Designing an antibody Fv against a very-short-patch-repair endonuclease from Eubacteriales

Target sequence: MDRKFNSNLVENSRELRKNLTKEERHLWYDFLKDYSVRFKRQKIIGKYIVDFYCASASLVIELDGSQHFEDEAIEYDNSRTEYLEEFGLHILRIPNIEINTNFDNVCEYIDAVVQSRL

Starting Fv, with the heavy and light chains each numbered sequentially: VH: QVQLQQSGPGLVKPSQTLSLTCGISGDSVSNTKAAWNWLRQSPSRGLEWLGRTYYRSRWKNDYAVSMKSRITINPDTSRNQFSLQLNSVTPEDTAVYYCARSPNVKRPQYDLGLEVWGRGTLVTVSS VL: QSVLTQPPSASGTPGQRVTISCSGSSSNIRFGSVNWYQQVPGKPPKLLIYYNNRRASGVSDRFSGSKSGTSASLAISGLQSEDEADYYCEAKDEVLNSVVFGGGTKLTVL

Computed backbone of the complex, before any changes:
């Protein structure tokens, strides 16, 4: 069981890159791919696969399809966030609606956060 | 009901260390769902968050970037309190200092507010 | 200067609705949450509104919060004399990696 977990994660990461959401494709191809600071897509970090990862800024960016964070959603995110933070990572969550309706502001926000962490 | 009781000297000389303590009743400083904050307020700068301590797998601190070189916040589990030490003070550090409890929310973009406050301690930095 | 900008004062008469604005940026308000505090002279701040629009325990439903873009608003309906106080907005700033406050708004009830 546990030995197959890592090989399944690698295979799933490759499949996920093939099946990116519209918003993930937009952020990658229209900003992050050619950004001055290197990002990777669908990066494996421990037992999780994260949407976008910047090693030099110790930063993870995740796109979120949920429009609300109820107390239950906050608890779920807490477990994932706590795990990733133990790797020394900062996590930004960006609602998909902002990618679709506010893209330039999202890009400015990401740039400001990346630069503050270099 | 959680209550916070502050103590420490109200007068500190320039270049010395400001030290304050916040006692906790009705909760534990090691409560993993809480974070323990220090703030200050002055007429010239208004409300300023200084930093916090909390337990998340281990003891962690967050410090305001402007304060990071001079500030230390420590828990004391045996006395159920937490402290502020601010080094190399100047008259610009004169303020009312507050301790406050917030939820320990692990989402980096969210802040659910400072729900419980101490009464405040006026600290004057003067020769 | 405060990272979050508030008008230095506001006023209204009993029974009126008043609003207090808080202007920020993408590094704090747009992609984060806003909290509001009331401070009566000589007392510590008191949490009124958290997570943009949720009232803290024991806070009257005359107080409400909202957020749009890089701005947030505190509204007080049915204004009463005891509402005369200083009001502060607050958010986490991701660039500064710090909790930041507005400069405060002194509300006068005429």
């Amino acid at each position: 069981m546990d030995r197959k977990f890592n090989s399944n994660l690698v295979e799933n990461s490759r499949e996920l890159r093939k099946n990116l959401t519209k918003e993930e494709r937009h952020l990658w191809y229209d900003f992050l791919k050619d950004y001055s600071v290197r990002f990777k897509r669908q990066k494996i970090i421990g037992k999780y696969i994260v949407d976008f990862y910047c090693a030099s800024a110790s930063l993870v960016i995740e796109l979120d399809g949920s429009q609300h964070f109820e107390d239950e959603a906050i608890e779920y995110d807490n477990s994932r966030t706590e795990y990733l933070e133990e790797f020394g990572l900062h996590i930004l969550r960006i609602p998909n609606i902002e990618i679709n309706t506010n893209f330039d502001n999202v890009c400015e926000y990401i740039d400001a956060v990346v630069q503050s962490r270099l | 009901q959680v209550q916070l009781q502050q103590s420490g000297p109200g007068l500190v000389k320039p270049s010395q260390t400001l030290s304050l303590t916040c006692g906790i009743s009705g909760d534990s400083v090691s409560n993993t769902k809480a974070a323990w904050n220090w703030l200050r307020q002055s007429p010239s700068r208004g409300l300023e968050w200084l930093g916090r301590t909390y337990y998340r797998s281990r003891w962690k601190n967050d410090y305001a970037v402007s304060m990071k070189s001079r500030i230390t916040i420590n828990p004391d589990t045996s006395r159920n309190q937490f402290s502020l030490q601010l080094n190399s003070v100047t008259p610009e550090d004169t303020a009312v200092y507050y301790c406050a409890r917030s939820p320990n929310v692990k989402r980096p973009q969210y802040d659910l507010g400072l729900e419980v406050w101490g009464r405040g301690t006026l600290v004057t930095v003067s020769s | 200067q405060s990272v979050l900008t508030q008008p230095p004062s506001a006023s209204g008469t009993p029974g009126q609705r008043v609003t207090i604005s808080c202007s920020g940026s993408s590094s704090n308000i747009r992609f984060g949450s806003v909290n509001w505090y009331q401070q009566v002279p000589g007392k510590p701040p008191k949490l009124l509104i958290y997570y943009n629009n949720r009232r803290a325990s024991g806070v009257s439903d005359r107080f409400s919060g909202s957020k749009s873009g890089t701005s947030a608003s505190l509204a007080i309906s049915g204004l009463q004399s005891e509402d005369e106080a200083d009001y502060y907005c607050e958010a986490k700033d991701e660039v500064l990696n710090s909790v930041v406050f507005g400069g405060g708004t002194k509300l006068t009830v005429l």

All structures and outcomes here were computed, and none rests on a binding measurement.

The first trial was light F31G in CDR-L1, where the phenylalanine lay against target E98, V106 and Y109. By the score, the variant was far inferior to the starting design, which remained the running best. No reliable pose emerged. Glycine has no side chain, so the swap probably removed an aromatic anchor from a partly hydrophobic patch.

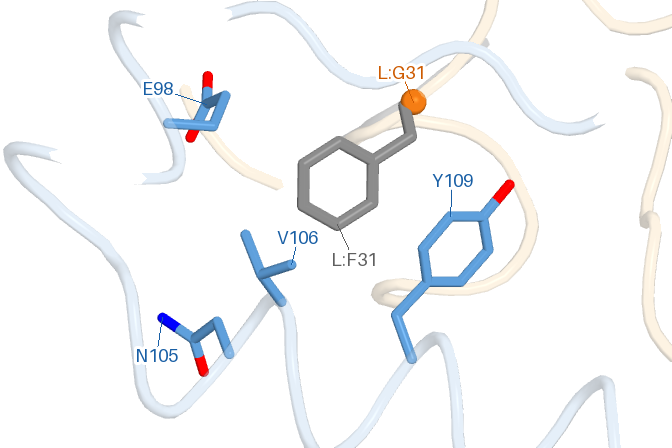
Light F31G overlaid on the earlier pose near target E98, N105, V106 and Y109, with the old side chain gray, the new one orange and target residues blue. Each close-up shows one of several predicted models, with close polar atoms joined by dashes; the text counts only contacts that most of the models share.

Trial 2 made the swap light V95L in CDR-L3, at a valine that rested on target A112 and V113. It proved inferior by the score and was dropped. The complex could not be modelled with confidence. Leucine is also hydrophobic but reaches farther, and it may have been too long for this spot on the target helix.

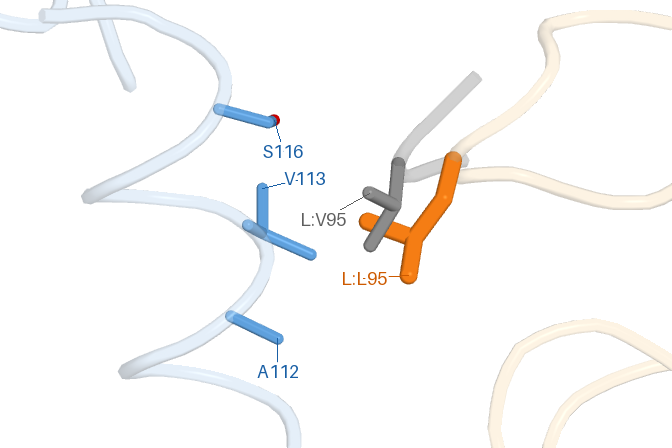
Light V95L with target A112, V113 and S116.

In trial 3, light F31E put an acid in place of the ring that touched target E98, V106 and Y109. The result was far inferior by the score, and phenylalanine stayed. The binder's placement was uncertain. A carboxylate would probably cover the valine and tyrosine poorly, and it could repel target E98.

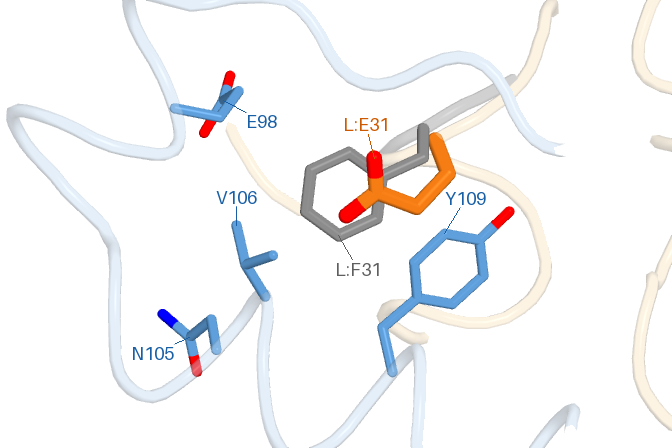
Light F31E overlaid on the earlier pose beside target E98, N105, V106 and Y109.

Trial 4 tested light V95P, again at the valine against target A112 and V113. The score was about level, so the running best did not change. Proline met the same target residues. Taken with the leucine result, this suggested that the site suits a compact nonpolar side chain.

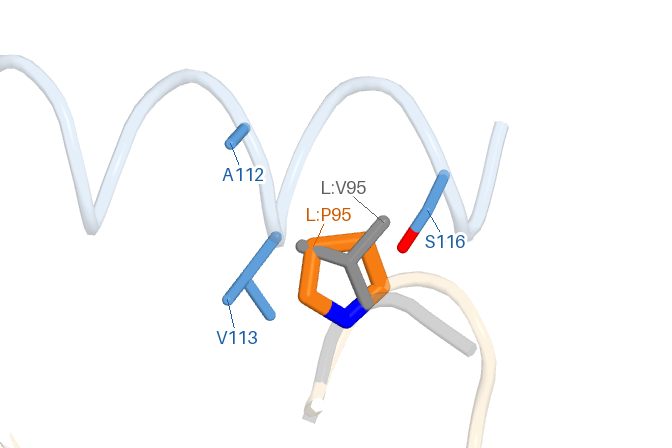
Light V95P with target A112, V113 and S116.

Trial 5 reversed a charge in CDR-H3 with heavy R107E. The arginine had leaned on target F69 and sat close to target R93. This variant was superior by the score and became the running best. The glutamate lay against target R93, formed a salt bridge with it and hydrogen-bonded to target T81. Turning a repulsion between like charges into an attraction was the likely source of the gain.

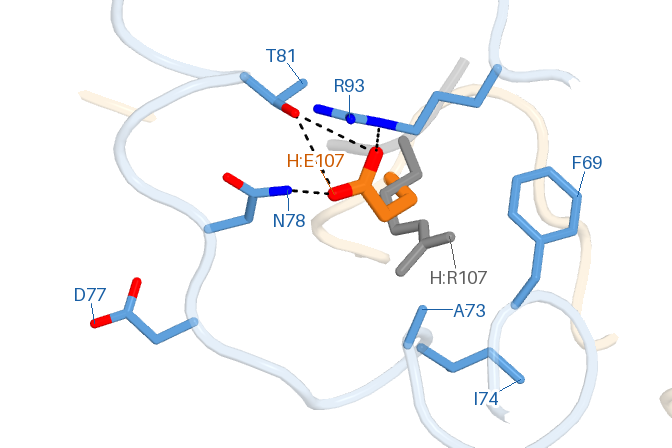
Heavy R107E among target F69, A73, I74, D77, N78, T81 and R93.

Next door, trial 6 introduced heavy K106Q. In the running best, this lysine touched target Y76 and made a salt bridge with target E82. The score barely moved, and lysine was retained. Glutamine settled against target D77 and N78 and hydrogen-bonded to the backbone of the latter, which may have made up for the lost charge pair.

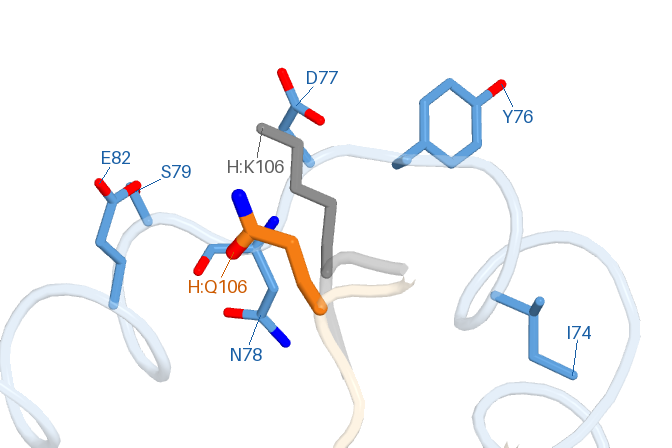
Heavy K106Q among target I74, Y76, D77, N78, S79 and E82.

Trial 7 was heavy Q109D, also in CDR-H3. The glutamine had rested on target R93 and hydrogen-bonded to its backbone. By the score the swap was far inferior, and it was discarded. The prediction gave no dependable pose. An acid near an arginine can look attractive, but aspartate is shorter than glutamine and lacks its amide donor, so it may have been unable to keep the backbone contact.

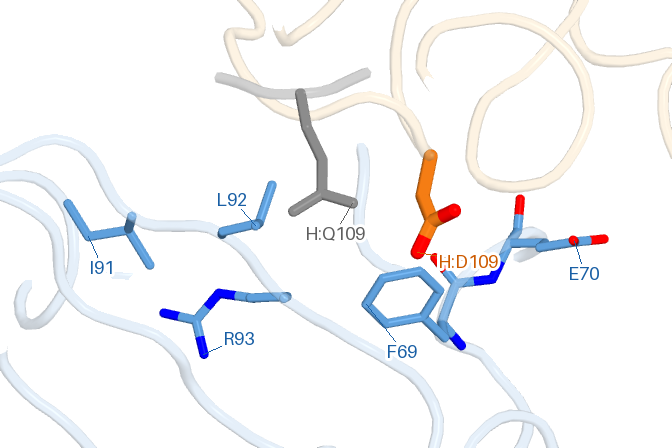
Heavy Q109D overlaid on the earlier pose near target F69, E70, I91, L92 and R93.

In trial 8, light S33Y enlarged a CDR-L1 residue that had no consistent contact with the target. The variant came out superior by the score and was carried forward with heavy R107E. The tyrosine only grazed target Q67, but contacts appeared elsewhere: heavy V105 met target N78, the backbone of heavy E107 hydrogen-bonded to that same residue, and heavy Y110 bonded to the backbone of target H68. The benefit may have been indirect, with the ring helping to seat CDR-H3.

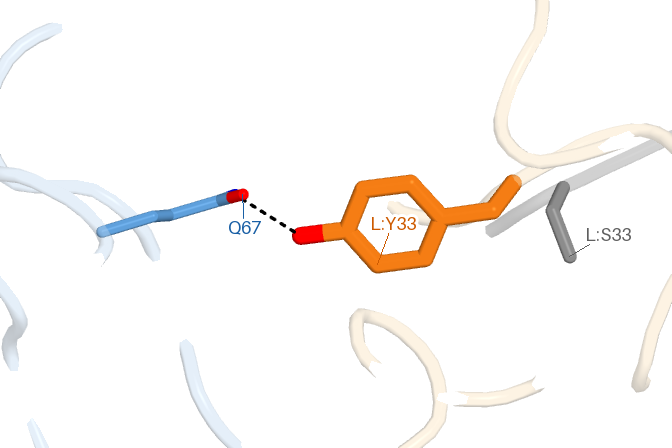
Light S33Y with target Q67.

Trial 9 made the swap light S27N, at a CDR-L1 serine that just brushed target Y109. It was far inferior by the score and was not kept. Asparagine made only faint contact with target Y109 and A112, yet the pose shifted. In CDR-H2, heavy R56 traded its salt bridges with target E75 and E82 for one with target E85, and heavy K60 lost its pairing with target E82. New hydrogen bonds from heavy S57 and Q109 evidently did not compensate. The local contacts did not explain so large an effect.

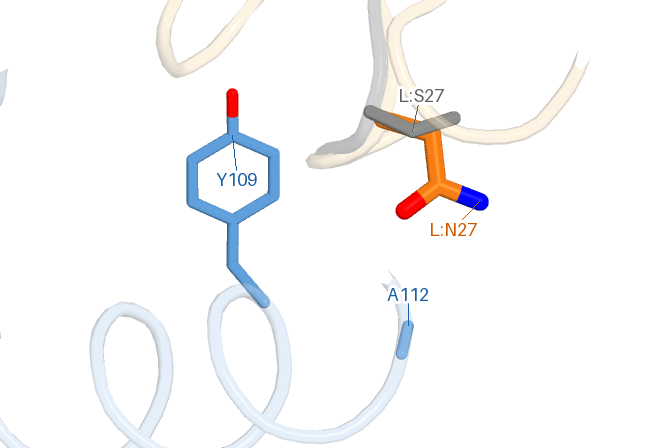
Light S27N with target Y109 and A112.

Trial 10 tried light R30E in CDR-L1, where the arginine lay against target N105. The variant was inferior by the score, so arginine remained. Glutamate hydrogen-bonded to target N102 and N105, but the binder moved. Heavy R56 lost target E75, heavy K60 lost target E82 and heavy V105 left target N78, while heavy R56 and K106 found other acidic partners. The rearrangement perhaps cost more than the local bonds supplied.

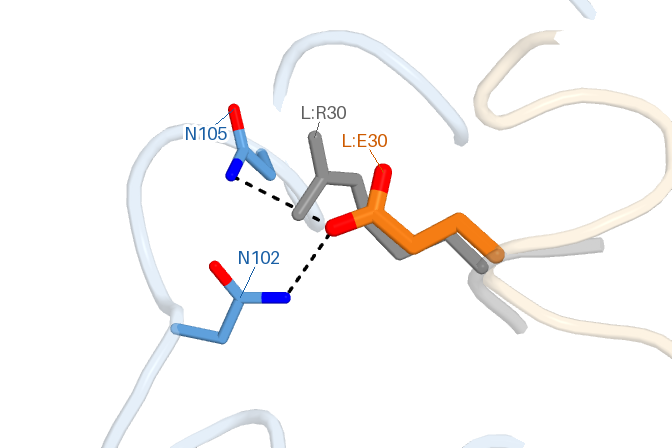
Light R30E with target N102 and N105.

For trial 11, heavy V105Y replaced the CDR-H3 valine that touched target N78. By the score it was inferior, and the running best stood. Tyrosine reached target I74 instead, and heavy S57 gained a hydrogen bond to target E82. However, heavy E107 lost its contact with target D77 and its backbone bond to target N78, and heavy R56 lost its salt bridge with target E75. The bulky ring probably kept the loop from lying close to the helix.

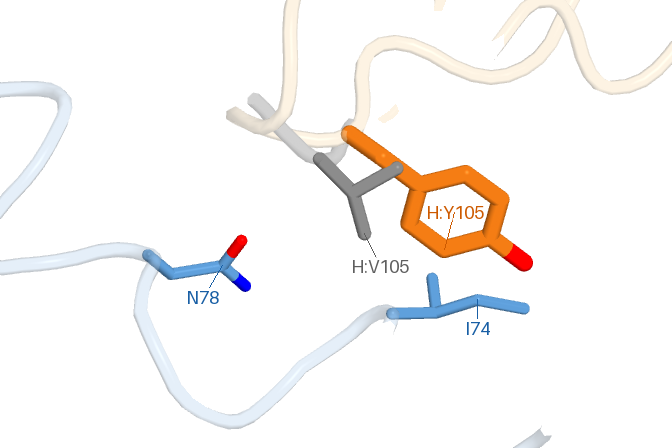
Heavy V105Y with target I74 and N78.

Trial 12 brought light Y51H into CDR-L2. The tyrosine had hydrogen-bonded to target Q67 and rested against both that residue and target F69. The swap was superior by the score and joined the running best. Histidine kept the hydrogen bond and the contact with target F69, while no longer pressing on target Q67. A smaller ring may have fitted more easily, though the contacts offered no clear explanation.

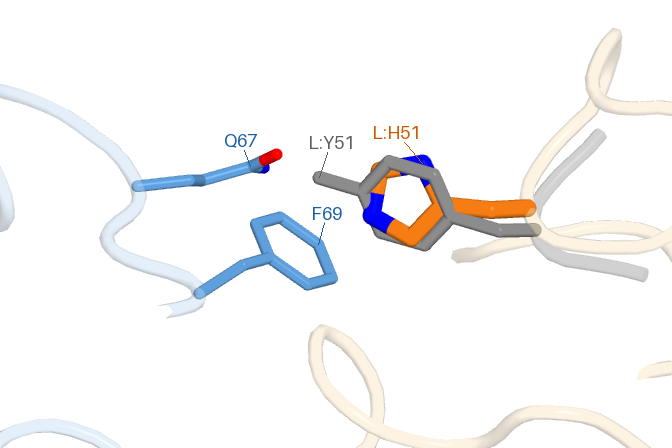
Light Y51H with target Q67 and F69.

Trial 13 was light F31W, at a phenylalanine that by then touched target E98, N105, V106 and Y109. The outcome was far inferior by the score, and the swap was rejected. No trustworthy pose was found. Since glycine and glutamate had also fared badly, the site seemed to need a hydrophobic ring of about phenylalanine's size, with tryptophan probably too large.

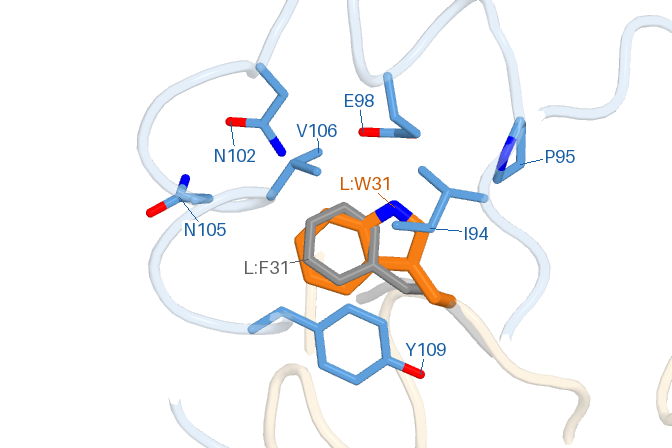
Light F31W among target I94, P95, E98, N102, N105, V106 and Y109.

In trial 14, heavy E107G removed the glutamate that paired with target R93, hydrogen-bonded to target T81 and touched target D77, while its backbone bonded to target N78. This was far inferior by the score, so glutamate stayed. Glycine held no lasting contact, and the pose shifted. Heavy V105 and K106 left target N78 and heavy R56 lost target E75, although heavy Q109 regained its bond to the backbone of target R93. The glutamate therefore seemed to anchor the loop as well as relieve a repulsion, and glycine's flexibility may have added to the loss.

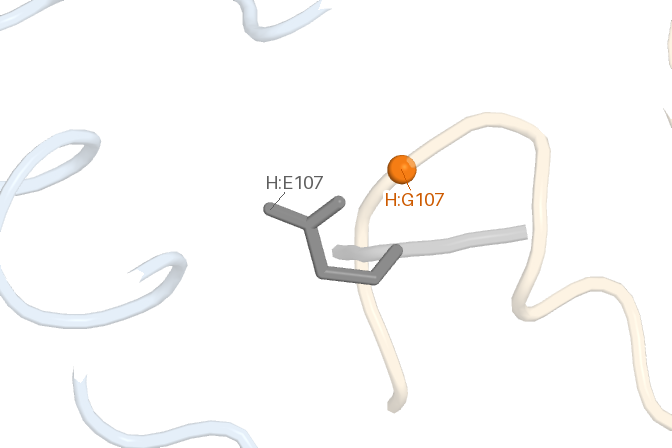
Heavy E107G with the earlier binder overlaid on the new pose, where no target residue is near enough to be drawn.

The best design overall carried heavy R107E, light S33Y and light Y51H. It was far superior to the start by the score, and its interface was predicted with confidence.

Final sequence: VH: QVQLQQSGPGLVKPSQTLSLTCGISGDSVSNTKAAWNWLRQSPSRGLEWLGRTYYRSRWKNDYAVSMKSRITINPDTSRNQFSLQLNSVTPEDTAVYYCARSPNVKEPQYDLGLEVWGRGTLVTVSS VL: QSVLTQPPSASGTPGQRVTISCSGSSSNIRFGYVNWYQQVPGKPPKLLIYHNNRRASGVSDRFSGSKSGTSASLAISGLQSEDEADYYCEAKDEVLNSVVFGGGTKLTVL

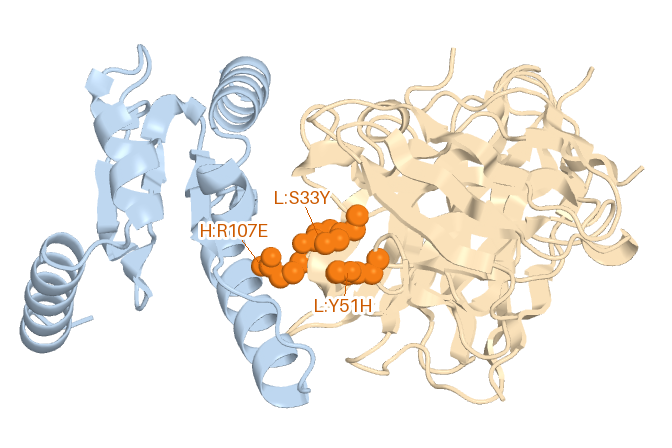
The whole final complex, with the target pale blue, the binder pale orange and the side chains that differ from the start shown as orange spheres.

For this target, the predictions favored matched charges: an acid at heavy 107 facing target R93 and T81, and basic residues at heavy 56, 58, 60 and 106 facing target E75, E82, E85 and E86, although glutamine served about equally at heavy 106. On the nonpolar side, they favored phenylalanine at light 31 against target V106 and Y109, and compact valine or proline at light 95 against target A112 and V113. Around target Q67 and F69, they preferred tyrosine at light 33 and histidine at light 51, with heavy Y110 also contributing contacts in the final model.

The predictions argued against arginine or glycine at heavy 107, aspartate in place of heavy Q109, and glycine or glutamate at light 31. They also disfavored the larger side chains tried at light 27, 31 and 95 and at heavy 105, and an acid at light 30, where new hydrogen bonds came with a shifted pose.